# Minibinder variants against a Pyramidobacter amino acid racemase

The target was an amino acid racemase from Pyramidobacter.

Target sequence: MIPRKILGVYGGMGPAASAEFMRLLAAMAPAKRDQEHPVVYVYSNAQTPDRTAAFFGRGESPAAALRQGLDTLCDWGADLLAVPCNTAHIFIDPFRAQLRAPLIHIVEATVADAVKAAPDGCWIIATGATLASGIYEKEAARRGYRFFDASEEVRELATQAIVHVKAGELKAGGAVMDEIAARLWAVRRAPIVTACTELPLAYDASSLPPEMGISSLRSLARACLEALYAEE

Starting binder sequence: MSKEEKRLERIKELKNVIKYIKGKIAEAQAELAKAQNSPERGTPEVQQIIVMLQTYLAVLFRNLKALQKELKELQQ

Modelled complex:
Amino acid sequence: MIPRKILGVYGGMGPAASAEFMRLLAAMAPAKRDQEHPVVYVYSNAQTPDRTAAFFGRGESPAAALRQGLDTLCDWGADLLAVPCNTAHIFIDPFRAQLRAPLIHIVEATVADAVKAAPDGCWIIATGATLASGIYEKEAARRGYRFFDASEEVRELATQAIVHVKAGELKAGGAVMDEIAARLWAVRRAPIVTACTELPLAYDASSLPPEMGISSLRSLARACLEALYAEE
Amino acid sequence: MSKEEKRLERIKELKNVIKYIKGKIAEAQAELAKAQNSPERGTPEVQQIIVMLQTYLAVLFRNLKALQKELKELQQ
Repeated sequence: MIPRKILGVYGGMGPAASAEFMRLLAAMAPAKRDQEHPVVYVYSNAQTPDRTAAFFGRGESPAAALRQGLDTLCDWGADLLAVPCNTAHIFIDPFRAQLRAPLIHIVEATVADAVKAAPDGCWIIATGATLASGIYEKEAARRGYRFFDASEEVRELATQAIVHVKAGELKAGGAVMDEIAARLWAVRRAPIVTACTELPLAYDASSLPPEMGISSLRSLARACLEALYAEE
Repeated sequence: MSKEEKRLERIKELKNVIKYIKGKIAEAQAELAKAQNSPERGTPEVQQIIVMLQTYLAVLFRNLKALQKELKELQQ
């Protein structure tokens, strides 16, 4: 099947996570030939103001840059939009309804996958901004689902892993992820949602079993491909 | 940054997040009241919205309480 819809991707937050998202789209597509893959437009803006800093009041809001880039993707002819960054959705949600193409929402996609993979609950690690905003808990509540509470120490380790990945230090990020899992699974062995787009990269660089990670990047890619390959 | 500079920056961060969360609480409370007073309140769709808003508010209040506690400790 050749998808007729065009996907627009606002990337660059961070650039490595956006590259991994593109890899996942290619790897997961139900395509047997190059021509059966979707057309994808990529607007990569690594200079988008820092999402976590803006949430905490330490910098310029990324909202204007996000809106402009998403509008640009629509101007190019994108039929669907995706933003591979969890924290960015805090700033997108207020204007989501004004977008000229549907946004495939990373939080919605990730929670749907978490419910399916771990119906009794699971762990979540993310940026401090994403957790404080309640954006994941709001979507979980819509589905009657609940994430387990991670300690403050684990949340600090998650930040360290993110910093390592953004600096290109995947091996160090993987080692931190091993420590995160050791602490979480000492309390309860359950899957871990990686709800920052750098955290799946750290998870993949870890020694942890792949099936125990619920990647927000992979969930977004699945949801995008589901929409792209849907029968009209 | 020095220990005091880190403390002052964290206080500023906490005040901004607390303001954000209070705004979200007010919005969710208004939405909840609207749903609870809807003529369609008895429908499964409106009941699910009510449950979602109540659960979301519980998360927001928990987060607010934790942040206010941290702010108080840093200002001592």

All structures and binding outcomes were computed, and none was measured.

## Step 1: Y to W at position 56

When Y to W at position 56 was introduced into the binder, predicted binding improved. On the second helix, Y56 had rested against target K138, whereas the larger indole also covered G134 and E137. Target E137 additionally gained a salt bridge from binder R62 and a hydrogen bond from binder N63. Both the broader packing and these polar contacts may have helped, and the variant became the running best.

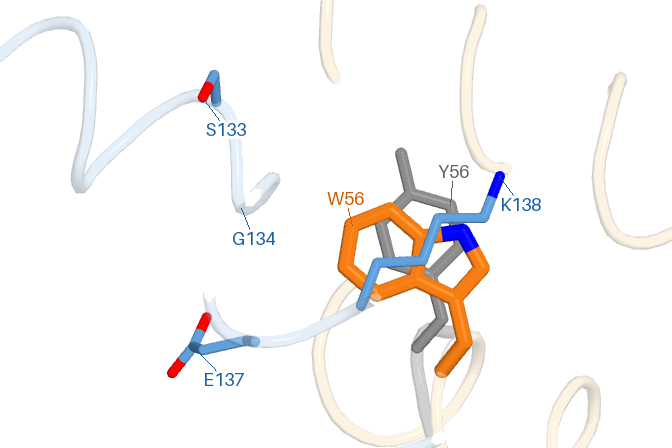
Y to W at position 56, with the old side chain in gray, the new in orange, and target S133, G134, E137 and K138 in blue. Each close-up shows one of several predicted models, with close polar atoms joined by dashes; the text follows the consensus of the predictions, so the two can differ.

## Step 2: R to M at position 10 and E to W at position 13

For R to M at position 10 with E to W at position 13, the computed verdict was much worse binding. On the first helix, R10 had only grazed target F56, while E13 had packed against it and paired with target R58. The variant could not be placed reliably. Loss of the salt bridge was a plausible cause, although the mutations were not tested separately.

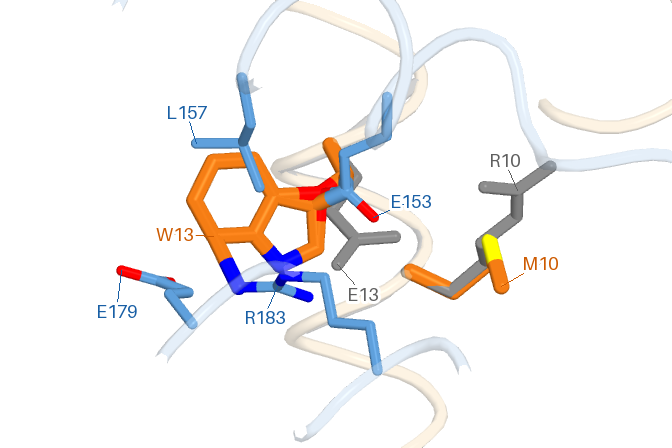
R to M at position 10 and E to W at position 13, with target E153, L157, E179 and R183 and the earlier binder overlaid on the new pose.

## Step 3: N to Q at position 63

With N to Q at position 63, the modelled interaction was undermined. Both amides formed a hydrogen bond to target E137, so the contacts did not explain the decline. The binder kept N63.

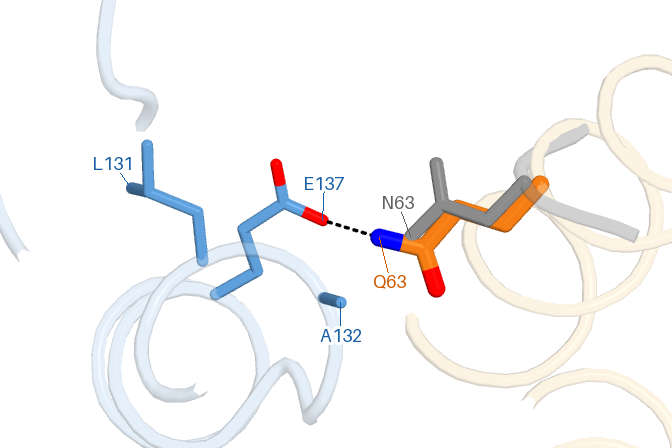
N to Q at position 63, with target L131, A132 and E137.

## Step 4: Y to L at position 20

Y to L at position 20 greatly reduced predicted target engagement relative to the running best. Binder Y20 had lain against target F55, I90 and S133, and the leucine variant had no dependable binding geometry. A shorter, nonaromatic side chain probably could not span this patch.

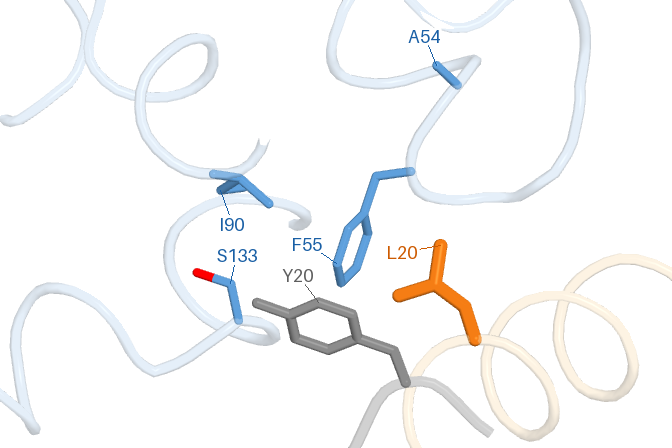
Y to L at position 20, with target A54, F55, I90 and S133.

## Step 5: M to K at position 52

M to K at position 52 made the binder's predicted hold far looser. M52 had packed against target A141 and R142, and no convincing complex emerged with lysine. A positive charge was probably unwelcome beside target R142, where a nonpolar side chain had fitted.

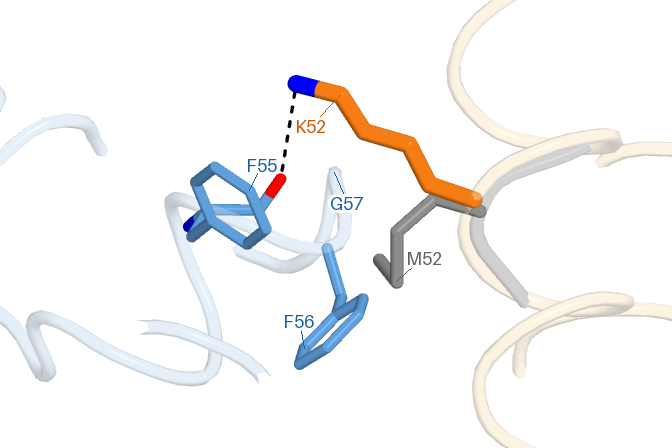
M to K at position 52, with target F55, F56 and G57 and the earlier binder overlaid on the new pose.

## Step 6: Y to F at position 20

When Y to F at position 20 was made, predicted affinity fell sharply. Phenylalanine met the same target residues, F55, I90 and S133, so the contacts offered no explanation. The result implied a role for the tyrosine hydroxyl, the only group removed.

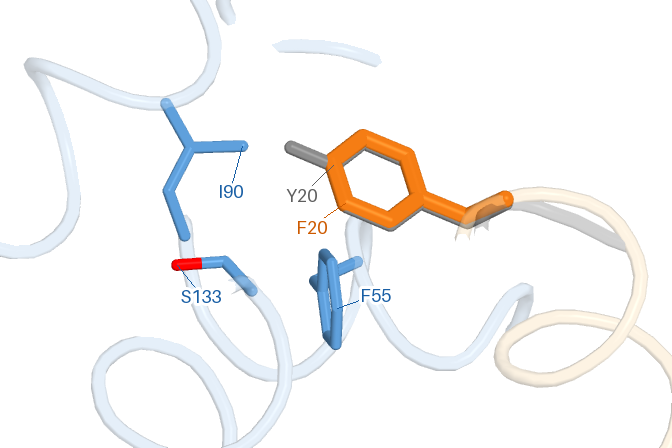
Y to F at position 20, with target F55, I90 and S133.

## Step 7: E to V at position 13 and N to Y at position 16

Introducing E to V at position 13 and N to Y at position 16 weakened predicted binding severely. Binder E13 had formed a salt bridge with target R58, and binder N16 had contacted target F56 and G57, hydrogen bonding to the F56 backbone. The variant's placement was uncertain. Either polar side chain may have been important, but their contributions could not be separated.

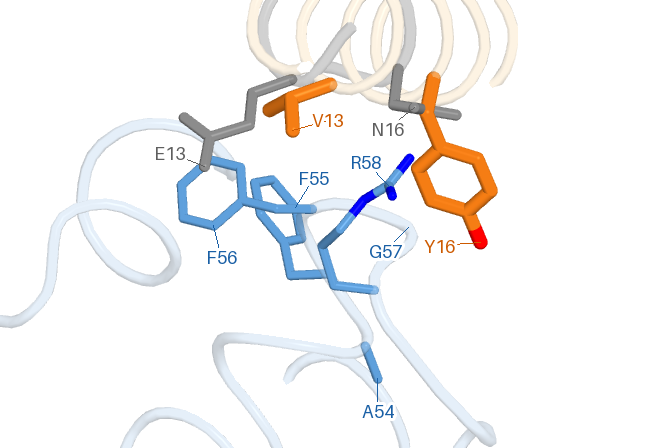
E to V at position 13 and N to Y at position 16, with target A54 through R58.

## Step 8: W to D at position 56

The computed verdict on W to D at position 56 was a large loss of binding. The indole had covered target G134, E137 and K138, and the aspartate variant gave no trustworthy arrangement. A short acid presumably offered too little surface and may also have been repelled by target E137.

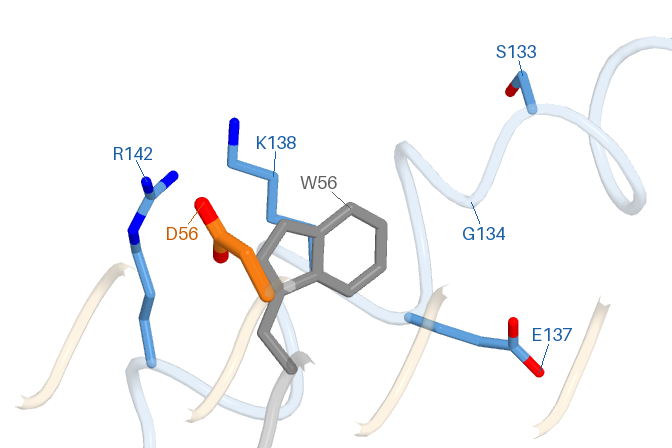
W to D at position 56, with target S133, G134, E137, K138 and R142.

## Step 9: W to Q at position 56

Owing to W to Q at position 56, the modelled interaction was badly undermined. Without the ring over target G134, E137 and K138, the binder again lacked a reliable position. Because glutamine is neutral, lost aromatic surface seemed a better explanation than charge for both replacements of W56.

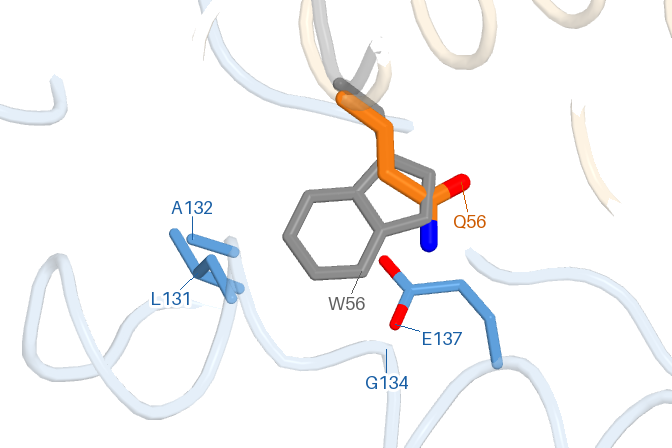
W to Q at position 56, with target L131, A132, G134 and E137 and the earlier binder overlaid on the new pose.

## Step 10: E to P at position 13 and M to R at position 52

E to P at position 13 with M to R at position 52 left predicted engagement far below the running best. Binder E13 had contacted target F56 and R58, and binder M52 target A141 and R142, but the variant yielded no credible complex. Proline could have distorted the first helix while removing a salt bridge, and arginine could have repelled target R142. Neither effect was isolated.

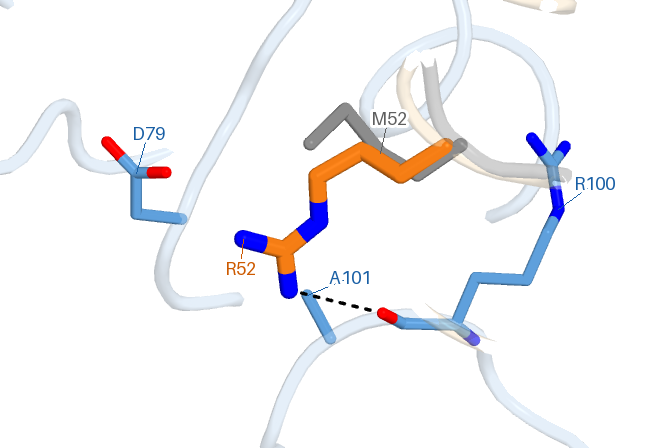
M to R at position 52, with target D79, R100 and A101 and the earlier binder overlaid on the new pose.

## Step 11: L to Y at position 67

L to Y at position 67 tightened the binder's predicted hold. Leucine had made no consistent contact, whereas the longer tyrosine reached target A132, probably extending the packed surface. Elsewhere, binder E13 gained packing against target R58, and binder V17 lost contact with target F55. This variant, carrying W56 and Y67, became the running best.

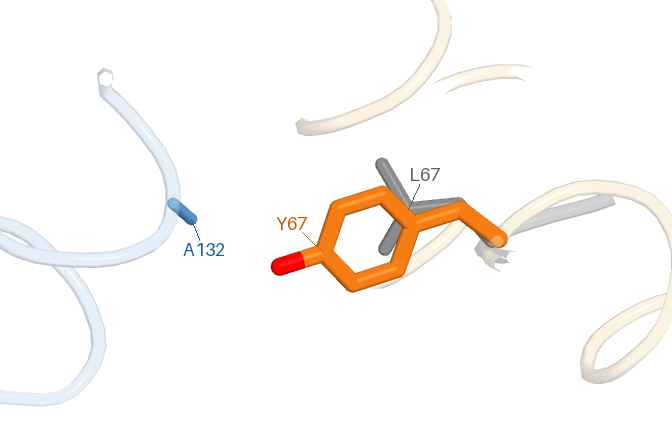
L to Y at position 67, with target A132.

## Step 12: Y to F at position 20

When Y to F at position 20 was put into the binder carrying Y67, predicted affinity dropped steeply. Packing against target F55, I90 and S133 was again preserved, leaving the loss unexplained. The same result in two backgrounds strengthened the inference that the hydroxyl mattered.

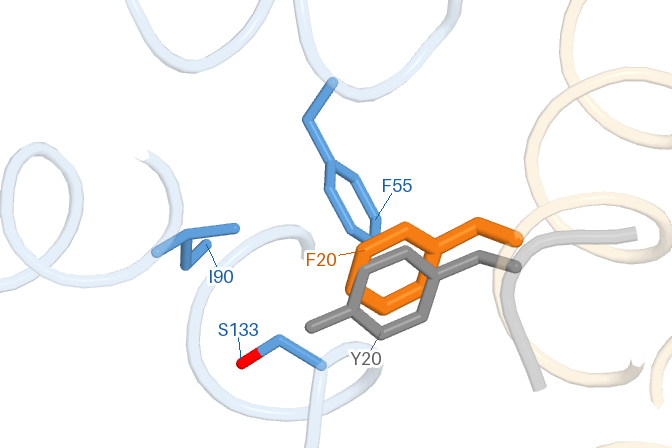
Y to F at position 20, with target F55, I90 and S133.

## Step 13: K to H at position 12 and M to F at position 52

Once K to H at position 12 and M to F at position 52 were introduced, predicted binding improved greatly. K12 had merely brushed target G57, whereas H12 hydrogen bonded to the backbone of target F56 and G57 and packed against R58. Binder F52 retained the methionine's contacts with target A141 and R142 and added K138. Binder E9 also gained a backbone hydrogen bond with target R58. Better anchoring of the loop, broader packing on the target helix, or both could have accounted for the gain. Both mutations were carried forward.

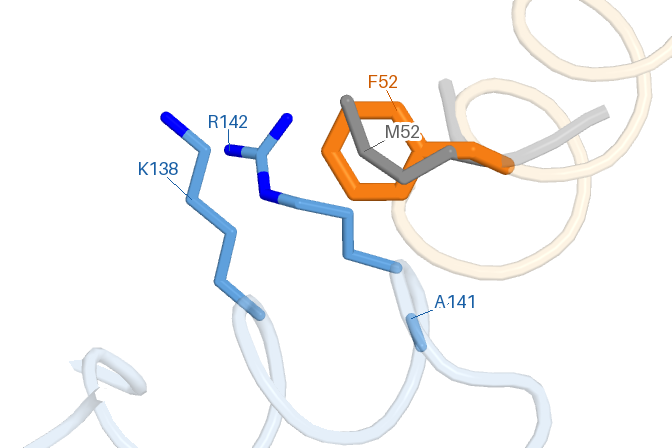
M to F at position 52, with target K138, A141 and R142.

## Step 14: V to K at position 17

For V to K at position 17, the computed verdict was far poorer binding. Binder V17 had sat against target F56 and A132, and the lysine variant could not be positioned with confidence. A long, charged side chain was probably ill suited to these nonpolar neighbors.

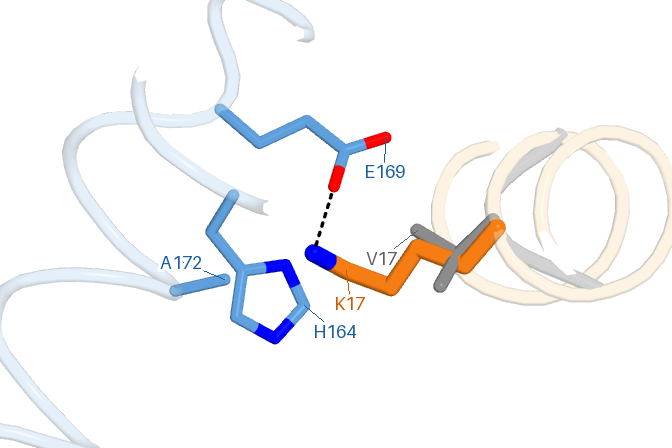
V to K at position 17, with target H164, E169 and A172 and the earlier binder overlaid on the new pose.

## Step 15: E to Q at position 9

E to Q at position 9 left the predicted strength of the interaction essentially undisturbed. Q9 still packed against target R58 but lacked the salt bridge and backbone hydrogen bond of E9, and binder H12 no longer packed against that arginine. These contacts apparently contributed little on balance. The running best kept E9.

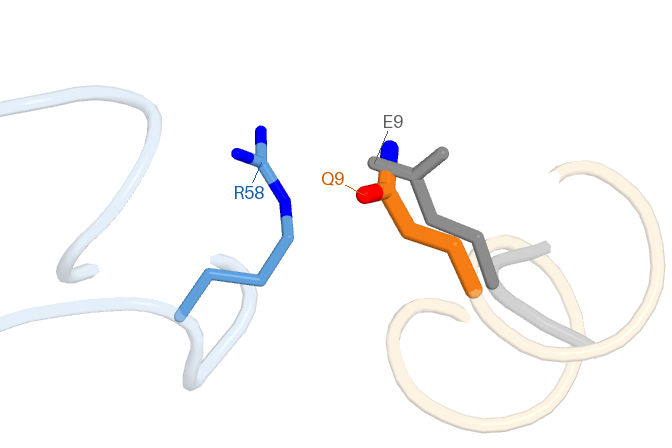
E to Q at position 9, with target R58.

## Step 16: V to L at position 59

With V to L at position 59, predicted engagement was comparable to the running best. Valine had packed against target E137, whereas leucine only skimmed E137, A141 and R146. Binder R62 gained a salt bridge to target D149, which may have offset the lighter packing. The mutation was not carried forward.

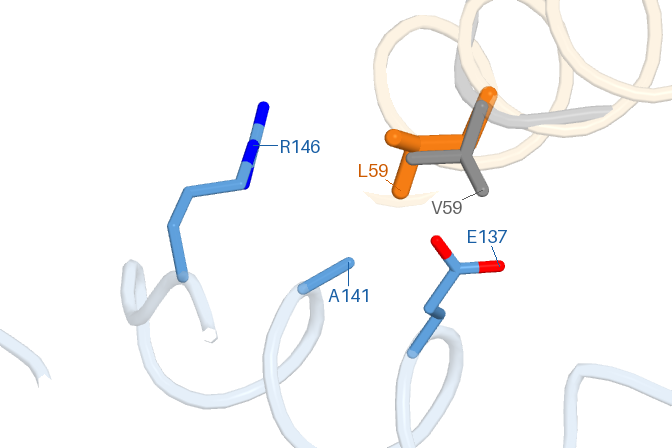
V to L at position 59, with target E137, A141 and R146.

## Step 17: N to D at position 63

N to D at position 63 greatly loosened the binder's predicted hold. The hydrogen bond to target E137 disappeared, D63 made no lasting contact, and binder Y67 lost its packing against target A132. Replacing a hydrogen bond donor with a negative charge probably turned attraction to the glutamate into repulsion.

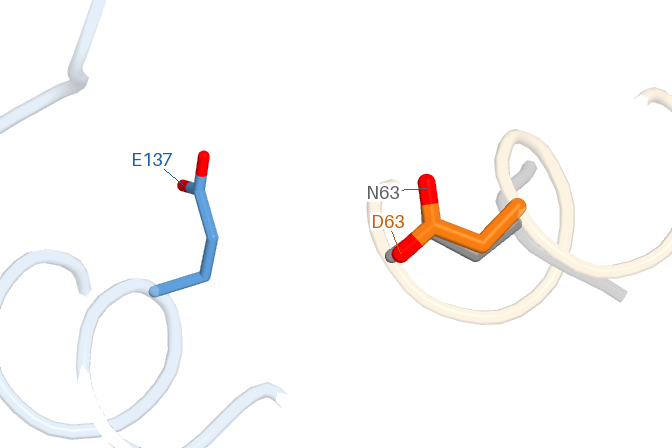
N to D at position 63, with target E137.

## Final design and preferences of the target

The best design overall came from step 13 and was predicted to bind far better than the start. It combined K to H at position 12, M to F at position 52, Y to W at position 56 and L to Y at position 67.

Final binder sequence: MSKEEKRLERIHELKNVIKYIKGKIAEAQAELAKAQNSPERGTPEVQQIIVFLQTWLAVLFRNLKAYQKELKELQQ

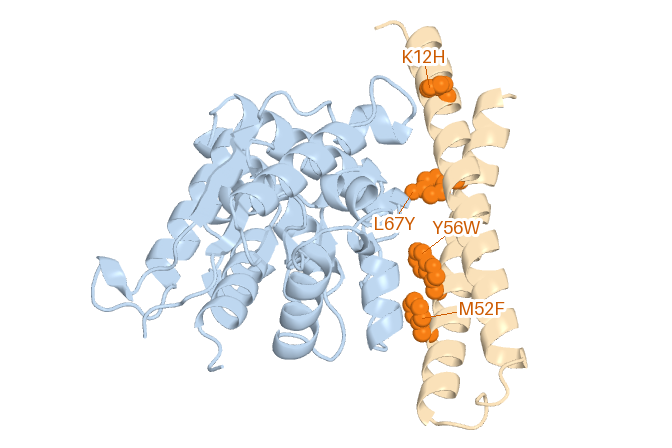
The final complex, with the target in pale blue, the binder in pale orange and the side chains that differ from the start as orange spheres.

On the binder's first helix, the predictions favored polar side chains facing target F56, G57 and R58: H12 and N16 for hydrogen bonds to the backbone, and E13 for a salt bridge, although each was changed only alongside another mutation. Next to these, they favored nonpolar V17 against target F56 and A132, and tyrosine specifically at position 20 against target F55, I90 and S133.

On the second helix, they favored aromatic side chains: W56 across target G134, E137 and K138, Y67 on target A132, and F52, tested only together with H12, against target K138, A141 and R142. Target E137 was best served by the short amide of binder N63, accompanied by a salt bridge from binder R62. Binder positions 9 and 59 tolerated conservative mutations.

The predictions disfavored lysine at binder position 17 or 52, smaller polar residues at 56, leucine or phenylalanine at 20, and a longer amide or especially an acid at 63.